Scientist: The target is a DUF736 domain-containing protein from Alphaproteobacteria.

Target sequence: MANALGYVRETATGFEGNLAMINLAAPIQIERNAEKMVDAQPDYRIFAGEIRTEIGGGWIVKAKSSGREYVSLTLADPNIGPRKVYANLAPVKGKKGRHVILWNPKD

Starting antibody Fv, heavy (HC) and light (LC) chains, each numbered sequentially: VH: EVQLVESGGVVVQPGGSLRLSCAASGFTVSNNFMSWVRQAPGKGLEWVSLIVNGTNLTYYADSVKGRFTISRDNSKNSLYLQMSSLRAEDTALYYCASSRAEDDGFFPLGMDVWGKGTTVTVSS VL: DIQMTQSPSSLSASVGDRVTITCQASQVIFHYLNWYQQKPGKAPKLLIYDSDNLQTGVPSRFSGSGSGTDFTFTISSLQPEDIATYYCQQASFSSATFGPGTKVDIK

The two are predicted to dock like this:
Amino acid sequence: MANALGYVRETATGFEGNLAMINLAAPIQIERNAEKMVDAQPDYRIFAGEIRTEIGGGWIVKAKSSGREYVSLTLADPNIGPRKVYANLAPVKGKKGRHVILWNPKD
Amino acid sequence: EVQLVESGGVVVQPGGSLRLSCAASGFTVSNNFMSWVRQAPGKGLEWVSLIVNGTNLTYYADSVKGRFTISRDNSKNSLYLQMSSLRAEDTALYYCASSRAEDDGFFPLGMDVWGKGTTVTVSS
Amino acid sequence: DIQMTQSPSSLSASVGDRVTITCQASQVIFHYLNWYQQKPGKAPKLLIYDSDNLQTGVPSRFSGSGSGTDFTFTISSLQPEDIATYYCQQASFSSATFGPGTKVDIK
């Protein structure tokens, strides 16, 4: 199945949890971007680690087939690797507010 | 049968050090959120520390930060609490507890497995 | 750390009475709150997780509700075996703070 990069739960301001990658384990916060002014800016800002390093952004995307909204993530940081990592927040069935960060190897 | 057994609680002088152990059976420590929770005589429950499922991420209550270290030894299926700079207010029964959710254990659900505790007394 | 409060600190009620205990968090914790029962000389026992989910094997007279910062625990009909101290506990990826407890006695 899809590869999980981490696990998060919904909060009042976004999502919080942990990255649990083979070479990176760190706290992660996916915070709603209250300063968004244009569509190109992310809907969420992503922070990781104790010092809250900004490592990426999230966008609310509408699935073509179902019309359902989901959150698409882009992680771009030297500590993750030389290439951007794409992922989606997928809700965990039967666990209200809980999401898996699912790796999306193709965009 | 799922079980947690704490050991290592003794009487120790203020400023001293002590290591508590918690042996798990019937489940794998590294697959679960593991916590230490303490209870001073006649007082309520106080969360002390946790270690995150499948990682070496550790977190501490403000009252013990910098003095206590939680760790896990997967080869021995055991959890540890290294305590230093002990104070009288650290006197308590120390429980080892696990969040063994009915699912995969990746989320911090309720602590459904507890040991019987081991008593630490900080007294001169 | 998130601070938790409980009210009342103690209560006495008759067998068959409806008992209500409240718990308040110092910041929004969504619905990530658990309730425990502790009898003298015993380890705590999980009763309710995620605010309103009854743990397997727990009698249906126990229930919980609430979200955000305010939570309620109810015993619909107090039984003699319910004499205990009850604790709320917030659950996060980084902490597991308990409330101060509510002691329940029979008159």

All structures and binding effects here are computed, not measured.

Tell me if HC L57Y compromises binding.

Colleague: Yes, predicted binding is compromised. Leu57, in CDR-H2, lies against target Asn18, Ala25, Ala26 and Pro27. With tyrosine, the complex can't be modelled reliably. That patch may lack room for a larger, rigid ring.

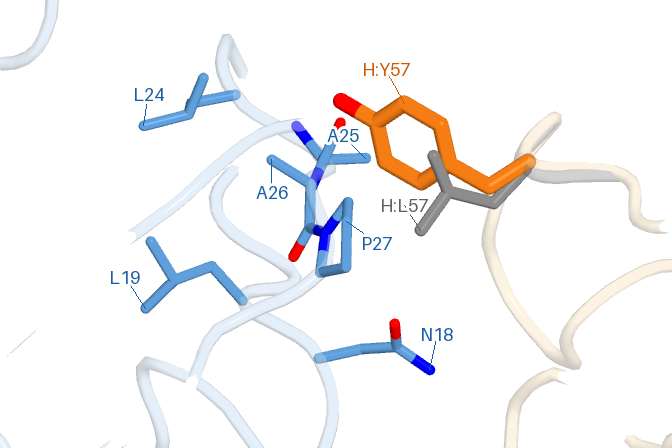
HC L57Y overlaid on the earlier pose near target Asn18 and Ala25 to Pro27, with the old side chain gray, the new orange and the target blue. These views use one predicted model apiece and draw its polar contacts as dashes; a bond that most other predictions lack is treated as absent in the text.

Scientist: Say whether LC Y32W hurts or helps binding.

Colleague: It hurts, in the prediction. Tyr32, in CDR-L1, rests against target Arg9 and Arg98 and hydrogen-bonds to the Glu10 backbone. Tryptophan yields no dependable structure, perhaps because it is bulkier and lacks the hydroxyl.

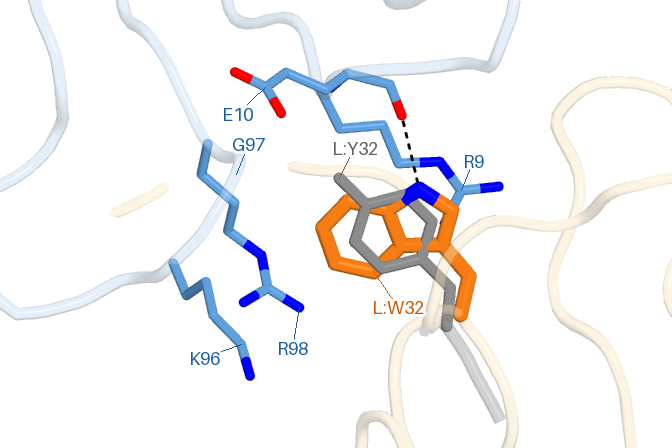
LC Y32W with target Arg9, Glu10 and Arg98.

Scientist: Could you assess whether HC F106L makes a better or a worse binder?

Colleague: A much worse one, as modelled. Phe106, in CDR-H3, leans on target Tyr7. Leucine's placement is uncertain, so the contacts can't explain the loss, but staying hydrophobic evidently isn't enough.

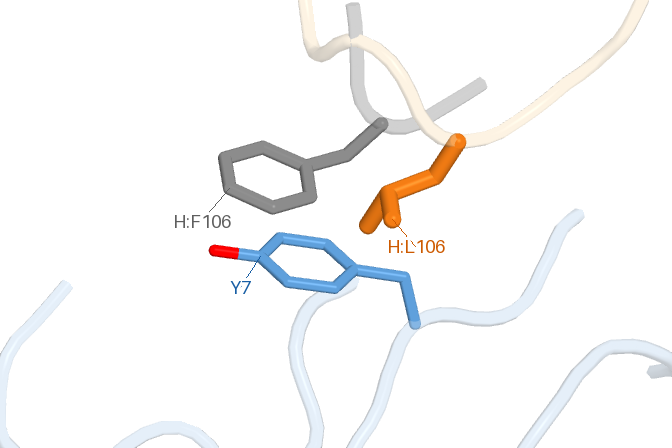
HC F106L with target Tyr7.

Scientist: True or false: LC F30K would boost affinity.

Colleague: True, predicted affinity goes up. Lysine touches target Glu10 and Thr11 from CDR-L1, just as phenylalanine does, but a positive charge plausibly suits the acidic Glu10 better. This mutant becomes the incumbent.

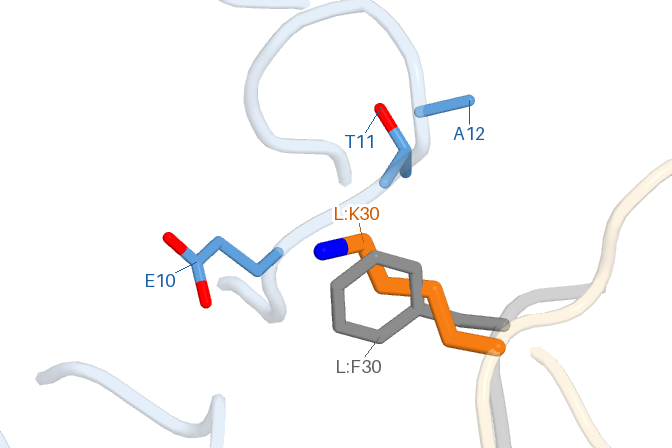
LC F30K with target Glu10, Thr11 and Ala12.

Scientist: Is the LC A91G mutant a poorer binder than the incumbent?

Colleague: Yes, it is predicted to be poorer. Alanine and glycine both hydrogen-bond to target Arg9 through their backbone, so the contacts don't account for it. Glycine may make CDR-L3 more flexible and costlier to hold in place.

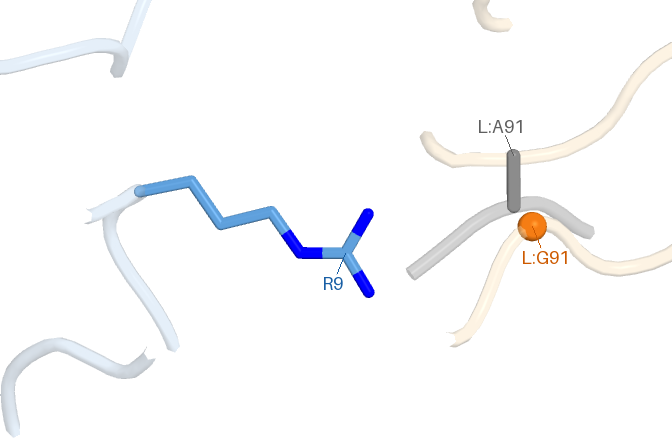
LC A91G with target Arg9.

Scientist: Tell me if LC Y32Q compromises binding.

Colleague: Yes, severely, by the prediction. In the incumbent, Tyr32 meets target Arg9 and Arg98 and hydrogen-bonds to the backbones of Glu10 and Gly97. Glutamine leaves the binding arrangement unresolved. It can form hydrogen bonds, but offers the arginines no flat aromatic face, which may be the problem.

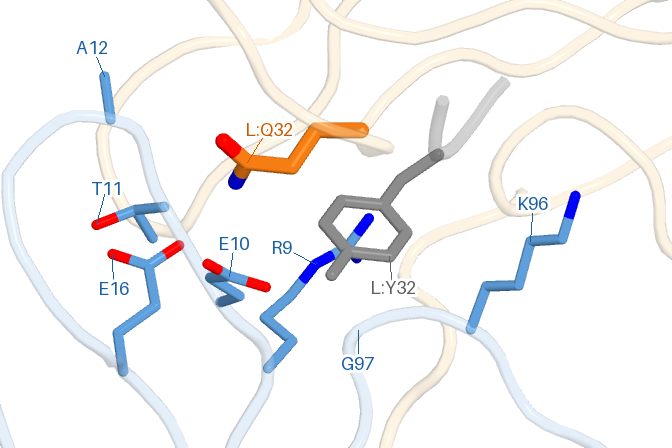
LC Y32Q with target Arg9, Glu10 and Gly97.

Scientist: Does HC F106Y hurt or help?

Colleague: It is expected to hurt. The new ring still sits against target Tyr7, and the added hydroxyl gains no hydrogen bond to the target. The contacts give no clear reason for the decline.

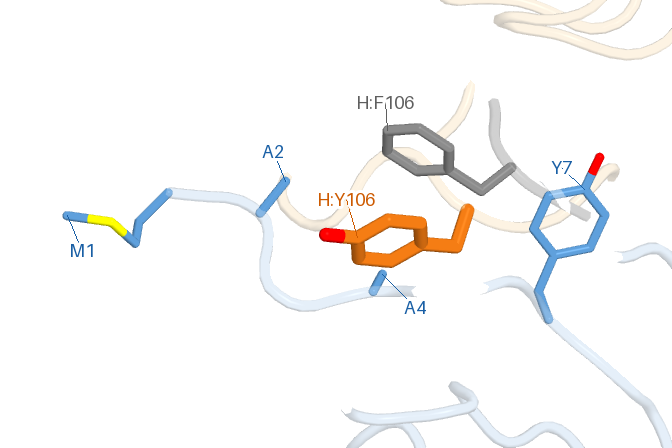
HC F106Y with target Met1, Ala2, Ala4 and Tyr7.

Scientist: Would HC F106E make a better or a worse binder?

Colleague: A far better one, in the model. Glutamate keeps the contact with target Tyr7, and neighboring HC Phe107 now reaches target Lys95. Since leucine and tyrosine both fare worse than phenylalanine, I infer that negative charge helps near this basic part of the target, though Glu106 shows no salt bridge. The swap joins LC F30K in the incumbent.

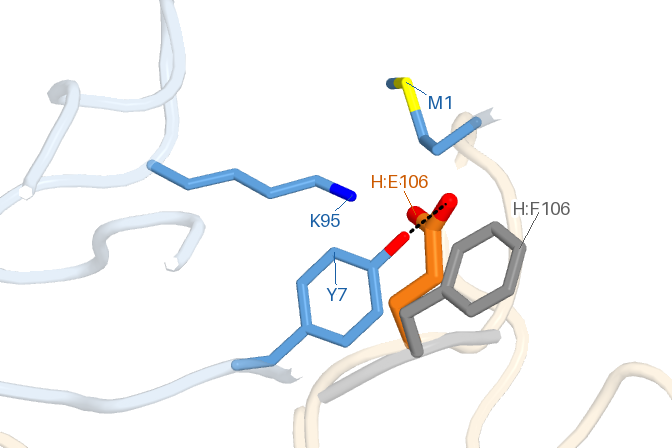
HC F106E with target Met1, Tyr7 and Lys95.

Scientist: True or false: HC T55G would raise affinity.

Colleague: False; computed affinity falls sharply. Thr55, in CDR-H2, nestles against target Ala20 and Ala25. Glycine makes no lasting contact, and HC Phe107 also loses target Lys95. Threonine's short branch probably fills space beside those alanines and steadies the wider interface.

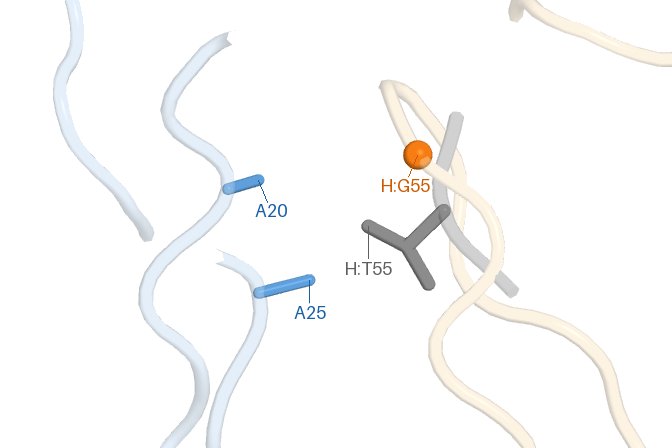
HC T55G with target Ala20 and Ala25.

Scientist: Is LC D50N a poorer binder than the incumbent?

Colleague: Yes, far poorer in the prediction. Asp50, in CDR-L2, forms a salt bridge with target Arg98, and the asparagine mutant has no trustworthy bound structure. The side chains are nearly the same shape, so the lost charge is the likely cause.

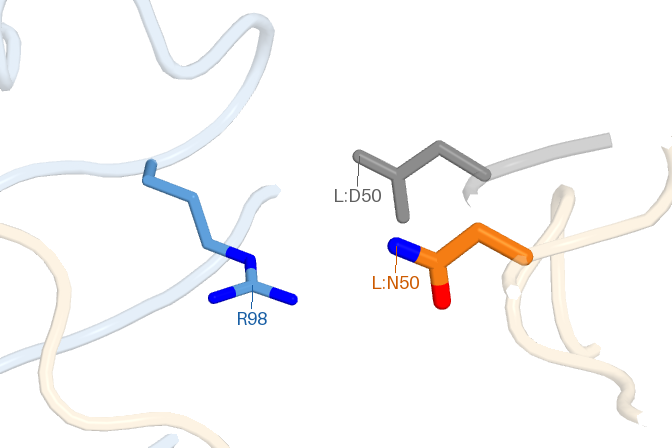
LC D50N with target Arg98.

Scientist: Tell me if LC D50E compromises binding.

Colleague: Yes, modelled binding suffers heavily. The salt bridge with target Arg98 survives, but HC Phe107 rearranges. It gains contact with target Arg9 and a backbone hydrogen bond to Arg98, while losing Tyr7, Val92 and Lys95. The extra methylene seems to disturb the surrounding fit, so length appears to matter along with charge.

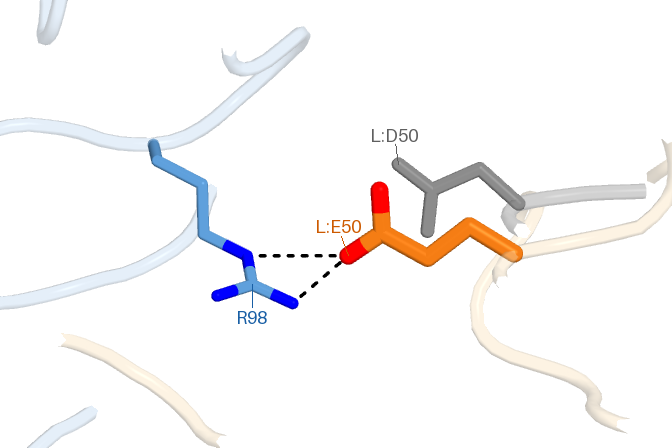
LC D50E with target Arg98.

Scientist: Say whether LC H31Y hurts or helps.

Colleague: The prediction is that it hurts. His31, in CDR-L1, lies along target Lys96 and hydrogen-bonds to its backbone. Tyrosine keeps both interactions and adds a bond to the Gly97 backbone. The contacts don't explain this result; an extra hydrogen bond is no guarantee of improvement.

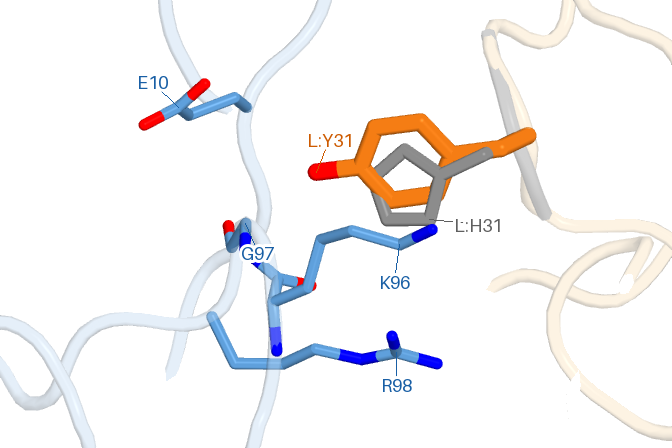
LC H31Y with target Lys96 and Gly97.

Scientist: Could you assess whether LC S92R makes a better or a worse binder?

Colleague: A much worse predicted binder. Ser92, in CDR-L3, only grazes target Arg9 and Glu16. Arginine might seem a partner for Glu16, but no convincing complex emerges. Something about serine's local fit may matter more than its faint contacts suggest.

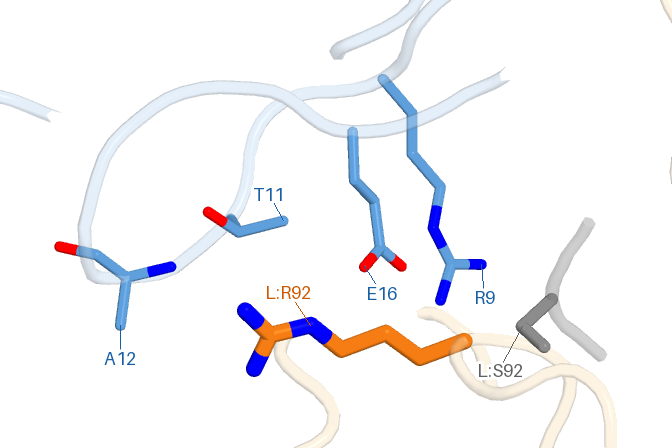
LC S92R overlaid on the earlier pose near target Arg9 and Glu16.

Scientist: True or false: LC H31N would boost affinity.

Colleague: False; expected affinity goes down. Asparagine keeps neither histidine's contact with target Lys96 nor its hydrogen bond, and HC Phe107 slips off target Lys95. With tyrosine also worse, histidine's intermediate size and shape may suit this target loop.

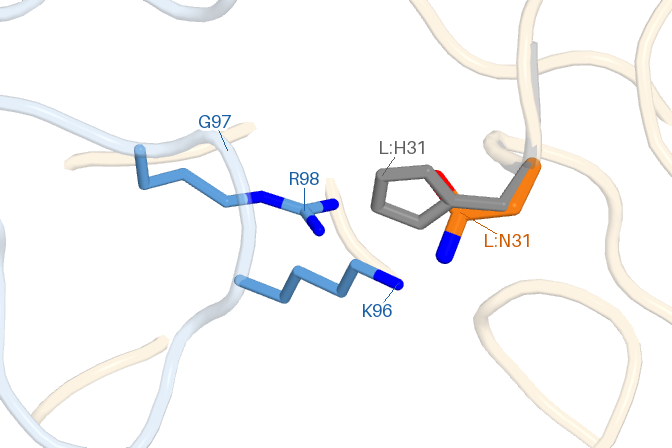
LC H31N with target Lys96, Gly97 and Arg98.

Scientist: Is the LC S92A mutant poorer than the incumbent?

Colleague: Yes, computed binding is far poorer. Removing just the hydroxyl leaves the complex ill-defined, which serine's light brush with target Arg9 and Glu16 doesn't explain. As both arginine and alanine lose, serine may help shape CDR-L3, where LC Ala91 and Phe93 engage the target.

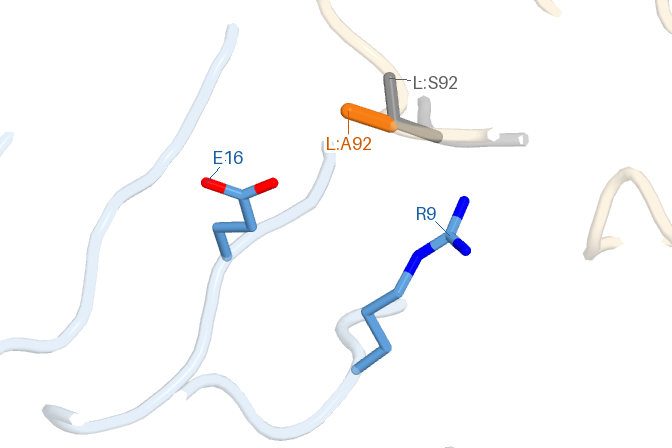
LC S92A with target Arg9 and Glu16.

Scientist: Tell me if LC Y32K compromises binding.

Colleague: Yes, greatly, according to the model. Tyr32 fits against target Arg9, Glu10 and Arg98 and bonds to the Glu10 backbone, while the lysine mutant can't be placed with confidence. Lysine would put positive charge near the arginines. Taken with tryptophan and glutamine, this suggests the site wants tyrosine's ring and hydroxyl together.

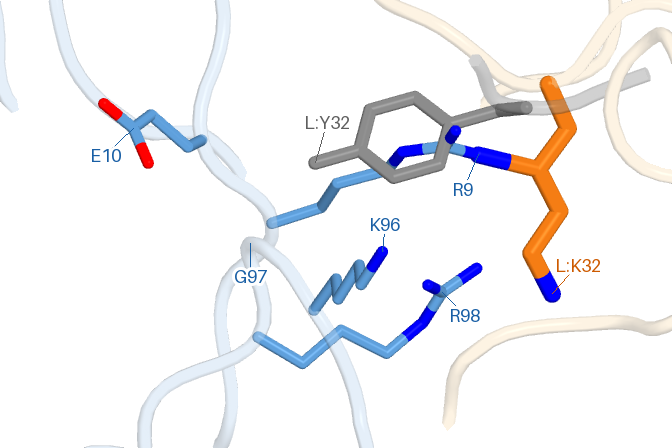
LC Y32K with target Arg9, Glu10 and Arg98.

Scientist: Does HC S99D hurt or help?

Colleague: It is predicted to help. Neither serine nor aspartate at this CDR-H3 position holds a contact with the target, so any explanation is indirect. Aspartate might stabilize the loop or add long-range attraction to the target's basic residues. The swap is kept.

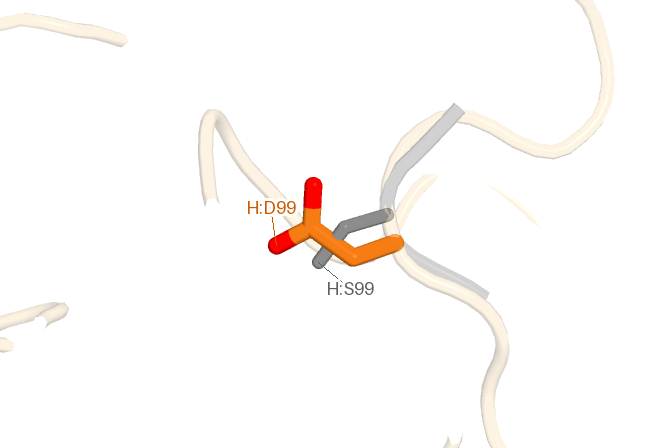
HC S99D, with no target residue close enough to be drawn.

Scientist: Which design is best overall?

Colleague: The one combining LC F30K, HC F106E and HC S99D. It is predicted to bind far better than the start, with a confidently modelled interface in which LC Lys30 forms a salt bridge with target Glu10.

Final sequence: VH: EVQLVESGGVVVQPGGSLRLSCAASGFTVSNNFMSWVRQAPGKGLEWVSLIVNGTNLTYYADSVKGRFTISRDNSKNSLYLQMSSLRAEDTALYYCASDRAEDDGEFPLGMDVWGKGTTVTVSS VL: DIQMTQSPSSLSASVGDRVTITCQASQVIKHYLNWYQQKPGKAPKLLIYDSDNLQTGVPSRFSGSGSGTDFTFTISSLQPEDIATYYCQQASFSSATFGPGTKVDIK

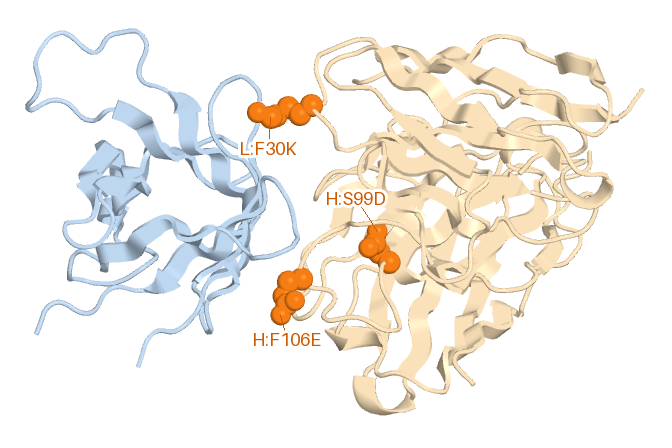
The final complex, with the target pale blue, the binder pale orange and the changed side chains as orange spheres.

Scientist: What does this target want from a binder?

Colleague: The predictions favor complementary charges around a closely fitted core. That means a short acid at LC 50 for target Arg98, lysine at LC 30 for target Glu10, and acids in CDR-H3: HC Asp104 pairing with target Lys95, plus Glu106 and Asp99, whose benefits seem less direct.

They favor keeping LC Tyr32 against target Arg9, Glu10 and Arg98, LC His31 at target Lys96, and compact HC Thr55 and Leu57 around target Ala25. HC Phe107 and LC Phe93 supply broad aromatic contact around target Tyr7, though neither is varied here.

They disfavor glycine at HC 55 or LC 91, larger rings at HC 57, LC 31 or LC 32, and leucine or tyrosine at HC 106. Even conservative-looking swaps at LC Asp50 and Ser92 carry a large predicted cost.